How does a protein grip a surface that mixes greasy side chains, positive charges and exposed backbone? Nonpolar groups favor burial, while polar groups need new partners for the water they give up. That is the problem posed by this target, an unannotated protein from a freshwater metagenome, or possibly one domain of it.

Target sequence: MATVRLRRGAQEDVAKADGSQLSAIANGLKKLQVSPDLRGEALGDNLAGYRKLVLGCRKLRIVYKYDPLEDLVIVIAIGRRRDEEVYKLALSRISDDSADSLGDI

Starting nanobody: QVQLVESGGGSVQAGGSLRLSCAASGTISSINGMGWFRQAPGKEREGVAALRLRDGSTYYADSVKGRFTVSLDNAKNTVYLQMNSLKPEDTALYYCAALAFGDWYRNTVEVAIYWGQGTQVTVSA

All structures and binding effects here are computed, not measured. Residues are numbered sequentially along each chain, without an antibody numbering scheme. Every change is made in the binder, and each design is compared with the reference, the best design so far, initially the starting nanobody.

Arg54 in CDR2 has no steady contact with the target. Is Arg54Asn a predicted gain, a loss or neither? A gain, and this design becomes the reference. Asn54 only grazes target Ala15, which binder Arg52 now packs against, while binder Phe37 leaves target Ser23. These small shifts do not clearly explain the improvement.

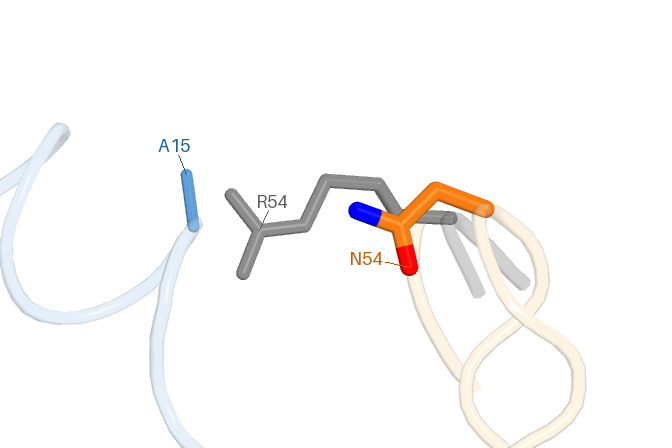
Arg54Asn near target Ala15, with the old binder overlaid on the new pose, the old side chain gray, the new one orange and target residues blue. Only one of the repeated predictions is pictured each time, with dashes for its possible hydrogen bonds; the text counts only contacts that most of the models share.

Arg52, also in CDR2, hydrogen-bonds to the target backbone at Val14, Ala15 and Ala17 and rests against Ala15 and Leu22. Would Arg52Asn hurt the predicted grip? Yes, severely, and no reliable pose emerges. Asparagine probably lacks the reach and the array of donors that let arginine serve several carbonyls.

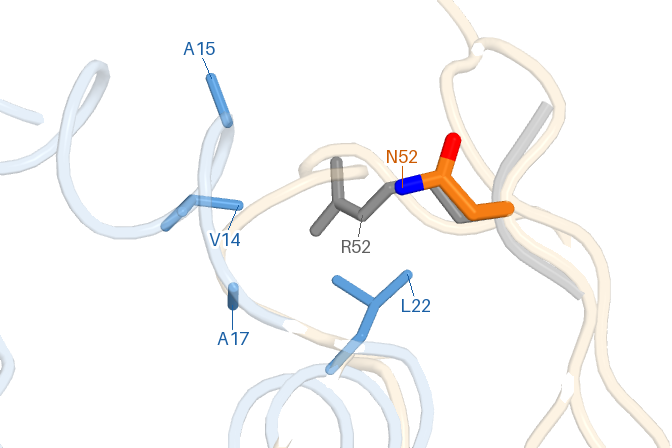
Arg52Asn overlaid on the reference pose, with target Val14, Ala15, Ala17 and Leu22.

Thr108 in CDR3 hydrogen-bonds to target Arg5 and lies along Arg5, Leu6 and Arg7. Does Thr108Asp undermine the modelled binding? Yes, it does. Aspartate forms a salt bridge with Arg7 but gives up the hydrogen bonds to Arg5 and the contact with Leu6. An exposed charge pair seems poor compensation for a close fit to the strand.

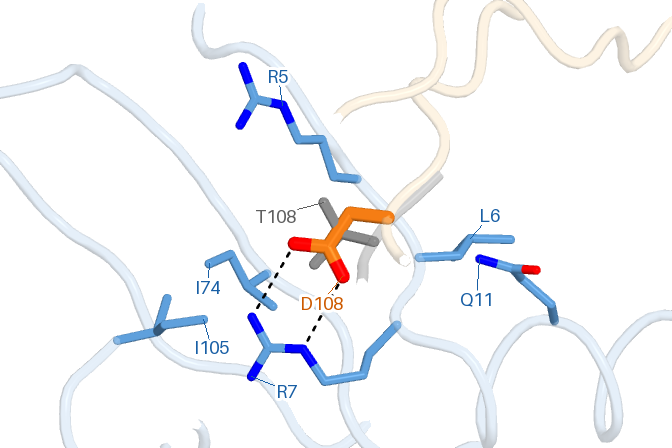
Thr108Asp beside target Arg5, Leu6 and Arg7.

Asp103 in CDR3 makes a backbone hydrogen bond to target Arg5. Should Asp103His raise predicted affinity, lower it or leave it alone? It lowers it sharply, leaving the binder's placement uncertain. A backbone bond alone does not explain this, though aspartate may help shape the loop or complement the nearby positive charge.

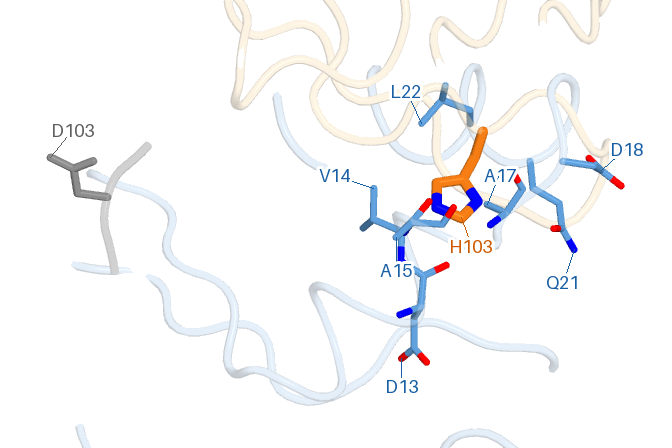
Asp103His overlaid on the reference pose, with target Val14, Asp18 and Leu22.

Would Thr108Leu, replacing the threonine that bonds to target Arg5 and spans Arg5 to Arg7, loosen the computed hold? Yes, it would. Leucine touches target Arg5, Arg7 and Ile105 but, like aspartate, loses the hydrogen bonds and the Leu6 contact. Threonine's compact, branched shape and its hydroxyl apparently suit this strand better.

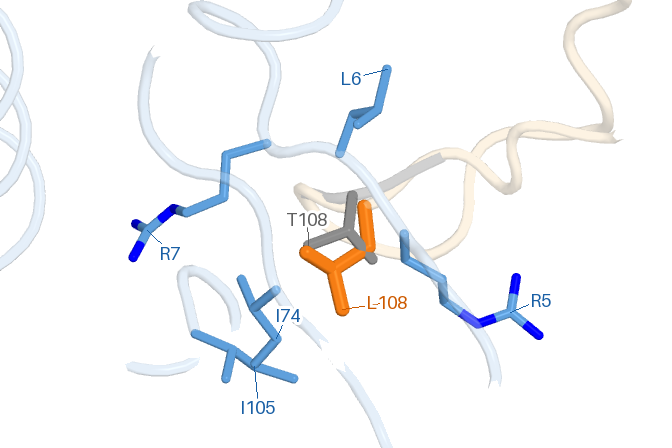
Thr108Leu among target Arg5, Leu6, Arg7 and Ile105.

Val109 in CDR3 pairs backbone to backbone with target Leu6 and leans on Gln11. Does Val109Gly erode what the reference achieves in the model? Yes, drastically, with no dependable pose. Glycine offers nothing to pack against Gln11, and its flexibility likely makes strand pairing more costly.

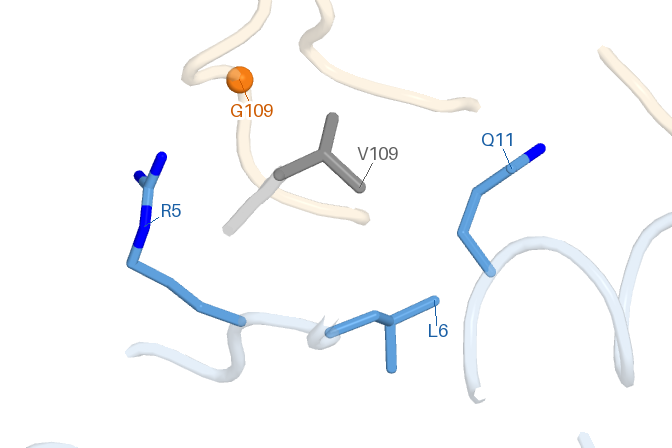
Val109Gly overlaid on the reference pose, with target Arg5, Leu6 and Gln11.

In CDR3, Tyr105 just brushes target Arg5, while Glu110 lies against Thr3 and Arg5. What is expected of Tyr105Pro with Glu110Ala: gain, loss or no difference? A large loss, and the complex cannot be modelled with confidence. Proline could distort the loop and alanine removes an acid beside Arg5, but their effects cannot be separated.

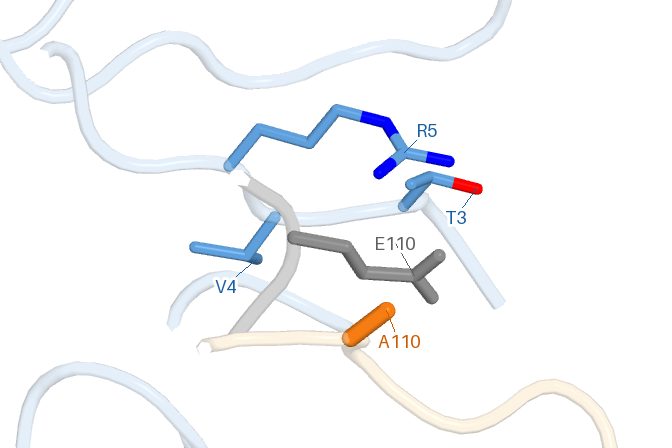
Glu110Ala near target Thr3, Val4 and Arg5.

Leu99 in CDR3 sits against Ala26 on a target helix. Would Leu99His weaken predicted binding? Yes, greatly. Histidine contacts target Leu22 instead, and binder Arg52 loses both its packing on Leu22 and its bond to target Ala17. A polar ring is probably a poor match for this nonpolar patch.

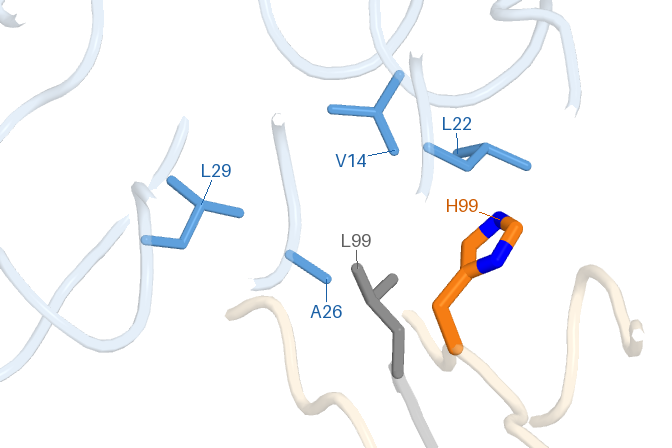
Leu99His amid target Val14, Leu22, Ala26 and Leu29.

Val111 in CDR3 pairs with the backbone of target Val4 and nestles among Val4, Leu6 and Leu29. Does Val111Ser compromise the computed interaction? Yes, badly, and no convincing pose remains. Serine would likely underfill this greasy hollow and bury a hydroxyl without a partner.

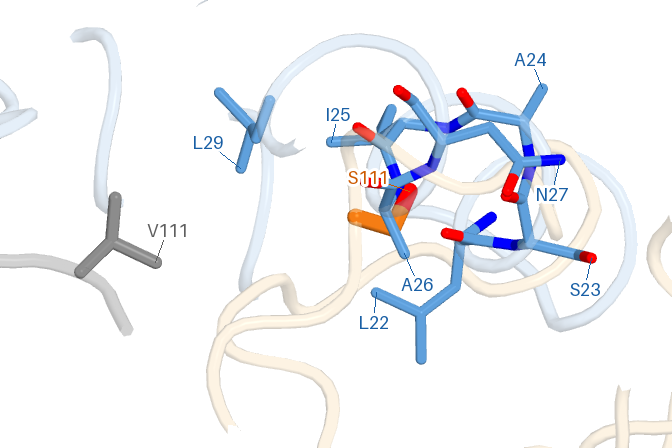
Val111Ser overlaid on the reference pose, with target Leu22, Ala26 and Leu29.

Asn32 in CDR1 makes no lasting target contact. Does the prediction for Asn32Trp show a gain, a loss or neither? A gain, so this design, which keeps Asn54, becomes the reference. Tryptophan covers target Ala15 and Leu22, taking over that packing from binder Arg52. Its broad ring plausibly shields these nonpolar side chains better.

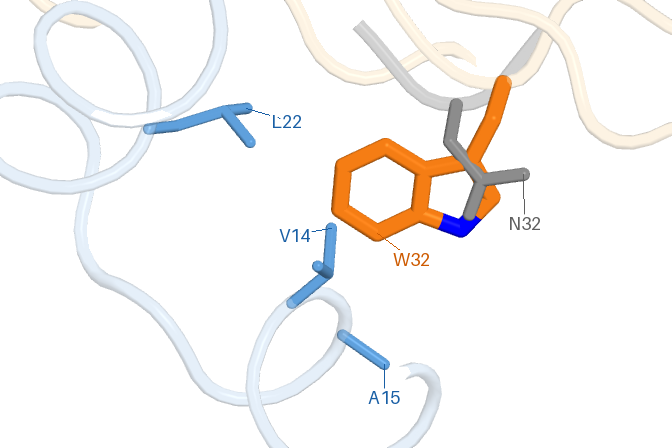
Asn32Trp beside target Val14, Ala15 and Leu22.

Binder Tyr105 now rests on target Ile105, and binder Glu110 still lies against target Thr3 and Arg5. Would Tyr105Arg with Glu110Val hurt the modelled grip? Yes, heavily, with no trustworthy pose. Together they make the loop more positive beside an arginine-rich strand, which may repel it, though neither change is tested alone.

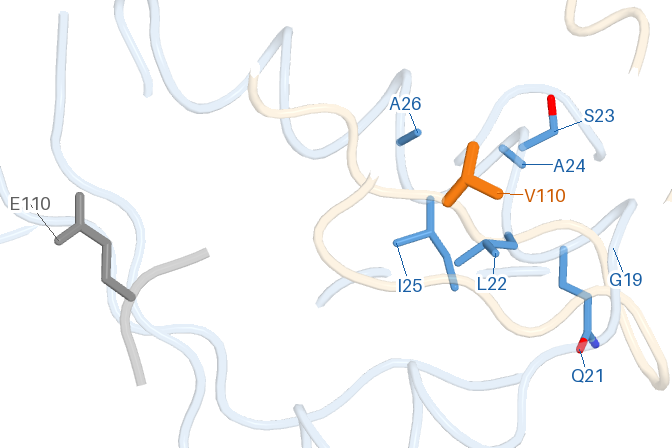
Glu110Val overlaid on the reference pose, with target Leu22, Ser23 and Ala26.

Phe101 in CDR3 touches target Gln11 and Val14, while Thr108 bonds to target Arg5 and contacts Arg5 to Arg7 and Ile105. Does Phe101Trp with Thr108Gln undercut predicted binding? Yes, by a wide margin. Tryptophan meets target Leu6 and Gln11 but leaves Val14, and glutamine keeps only packing on Arg5 and Arg7. Binder Val111 also loses its packing on target Val4, so either larger side chain may be disturbing the loop's seating.

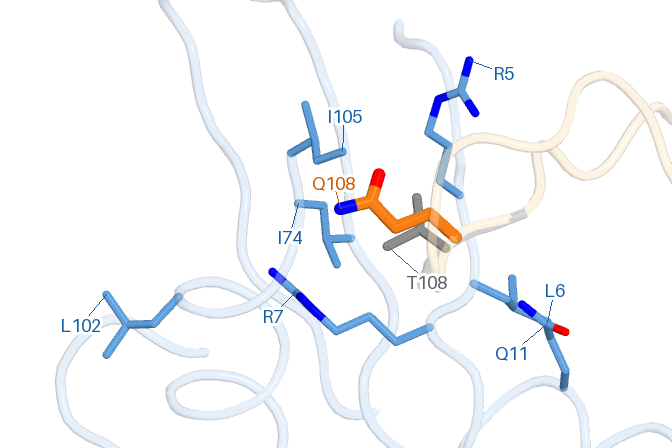
Thr108Gln beside target Arg5, Leu6, Arg7 and Ile105.

Tyr59 in CDR2 lies over target Gly19 and Ser20. Is Tyr59Arg computed to help, harm or make no difference? It harms binding considerably. Arginine touches target Asp18 without forming a salt bridge, and binder Arg52 loses its bond to target Ala17. A flat ring seems better suited to covering these small residues at the start of a helix.

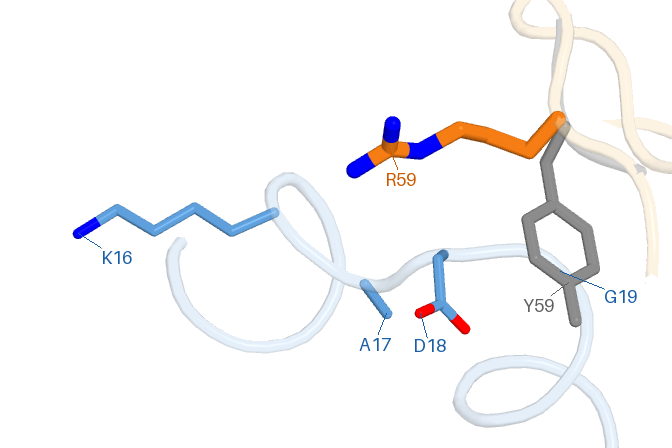
Tyr59Arg near target Ala17, Asp18 and Gly19, with the old binder overlaid on the new pose.

Would Val111Met, at the position enclosed by target Val4, Leu6 and Leu29, reduce expected affinity? Yes, steeply, and the pose becomes unreliable. Methionine is nonpolar but longer and unbranched near the backbone. Taken with the serine result, this suggests that the hollow selects for valine's shape as well as its greasiness.

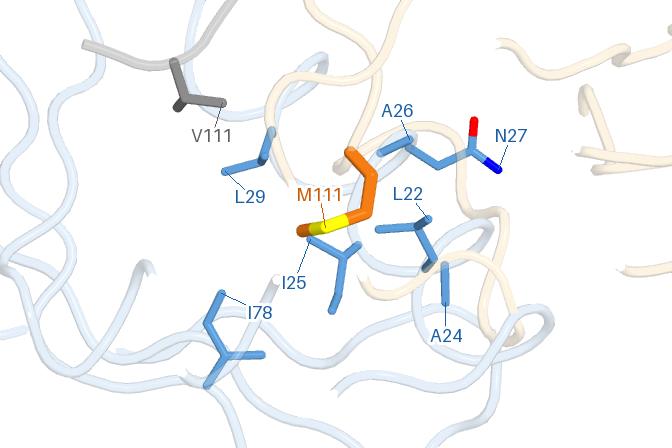
Val111Met overlaid on the reference pose, with target Leu22, Ala26 and Leu29.

Gly33 in CDR1 has no steady target contact, and Val109 pairs with target Leu6 and touches Gln11. Does Gly33Ala with Val109Leu undermine the reference's predicted binding? No, it builds on it, and both changes enter the new reference. Alanine skims target Leu22, leucine keeps valine's contacts, and binder Asn107 gains a hydrogen bond to target Asp104. A slightly fuller fit may be responsible, but neither change can be credited alone.

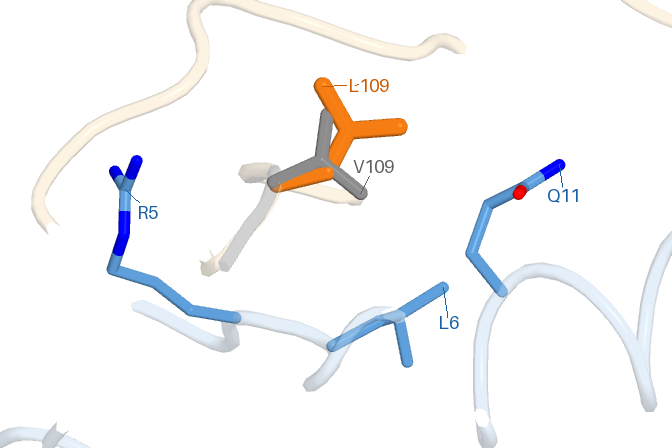
Val109Leu with target Arg5, Leu6 and Gln11.

Phe101 now packs against target Val14. Gain, loss or neither in the prediction for Phe101Ser? A large loss. Serine makes no steady contact, binder Trp32 leaves target Ala15, and binder Arg106 and Asn107 lose hydrogen bonds to the target's tail. The ring probably both covers Val14 and braces the surrounding loops.

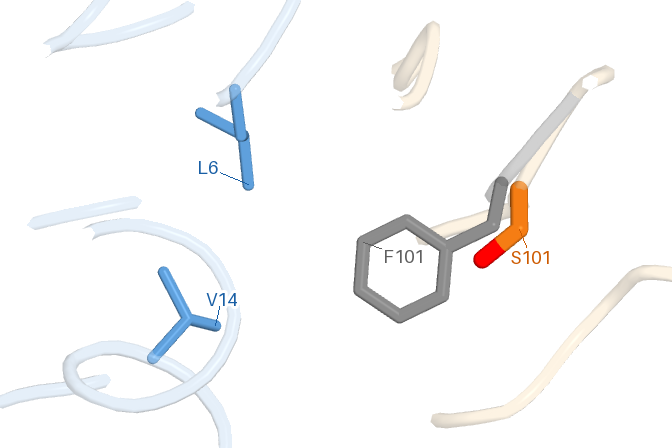
Phe101Ser near target Leu6 and Val14.

Leu99 lightly touches target Val14, Leu22 and Leu29, while Asn107 in CDR3 hydrogen-bonds to target Arg8 and Asp104. Would Leu99Lys with Asn107Arg hurt the computed hold? Yes, severely, and no credible pose is found. Lysine would put a charge in nonpolar surroundings and arginine could repel Arg8, so either may be at fault.

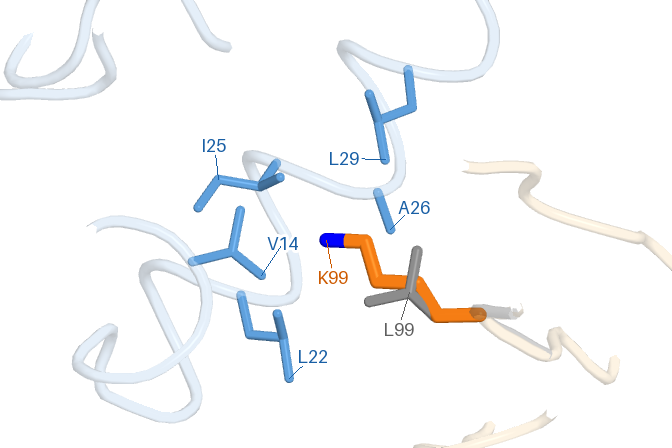
Leu99Lys overlaid on the reference pose, with target Val14, Leu22 and Leu29.

Arg106 in CDR3 bonds to the backbone of target Gly103 and packs on Gly103 and Ile105, while Leu109 pairs with target Leu6 and touches Gln11. Does Arg106Lys with Leu109Asn weaken the modelled interaction? Yes, greatly, leaving no well-defined pose. Lysine lacks arginine's flat hydrogen-bonding group, and asparagine is polar and less suited to strands. Either could account for the loss.

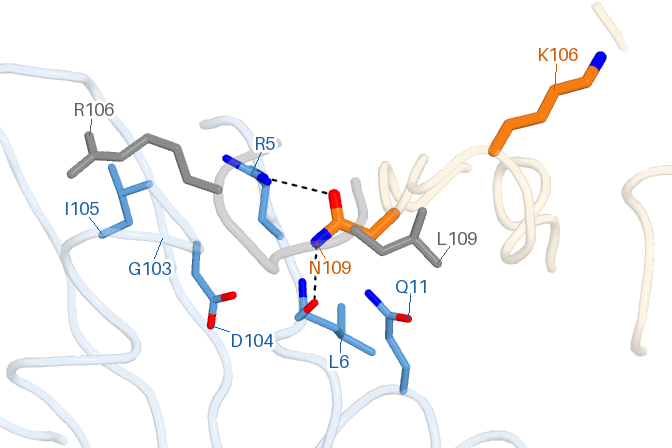
Arg106Lys and Leu109Asn with target Leu6, Gln11, Gly103 and Ile105.

The best design overall carries Asn32Trp, Gly33Ala, Arg54Asn and Val109Leu. It is predicted to bind far better than the starting nanobody, with a confidently modelled interface.

Its sequence: QVQLVESGGGSVQAGGSLRLSCAASGTISSIWAMGWFRQAPGKEREGVAALRLNDGSTYYADSVKGRFTVSLDNAKNTVYLQMNSLKPEDTALYYCAALAFGDWYRNTLEVAIYWGQGTQVTVSA

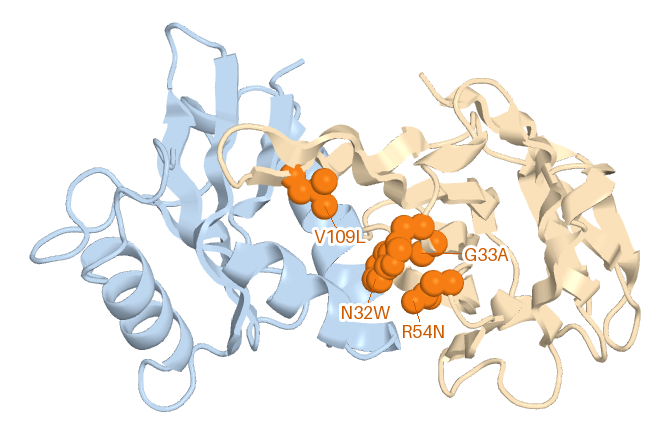
The whole final complex, with the target pale blue, the binder pale orange and side chains that differ from the start as orange spheres.

What, then, does this target want? The predictions favor a CDR3 that pairs with the target backbone at Val4 and Leu6. Along that stretch, the binder does best with threonine at 108, an aliphatic residue at 109 and compact valine at 111. Aspartate at binder position 103 is worth keeping, as is glutamate at 110, which forms a salt bridge with target Arg5 in the best design. The evidence for Glu110, and for binder Tyr105, Arg106 and Asn107, comes only from paired changes.

Around target Val14, Ala15 and Leu22, the predictions favor nonpolar cover from binder Trp32, Leu99 and Phe101. They also favor arginine at binder position 52 to bond to the target backbone, and tyrosine at 59 over target Gly19 and Ser20. They disfavor polar side chains in the greasy patches, glycine or extra length that may upset the strand pairing, and trading a snug fit for a nearby opposite charge.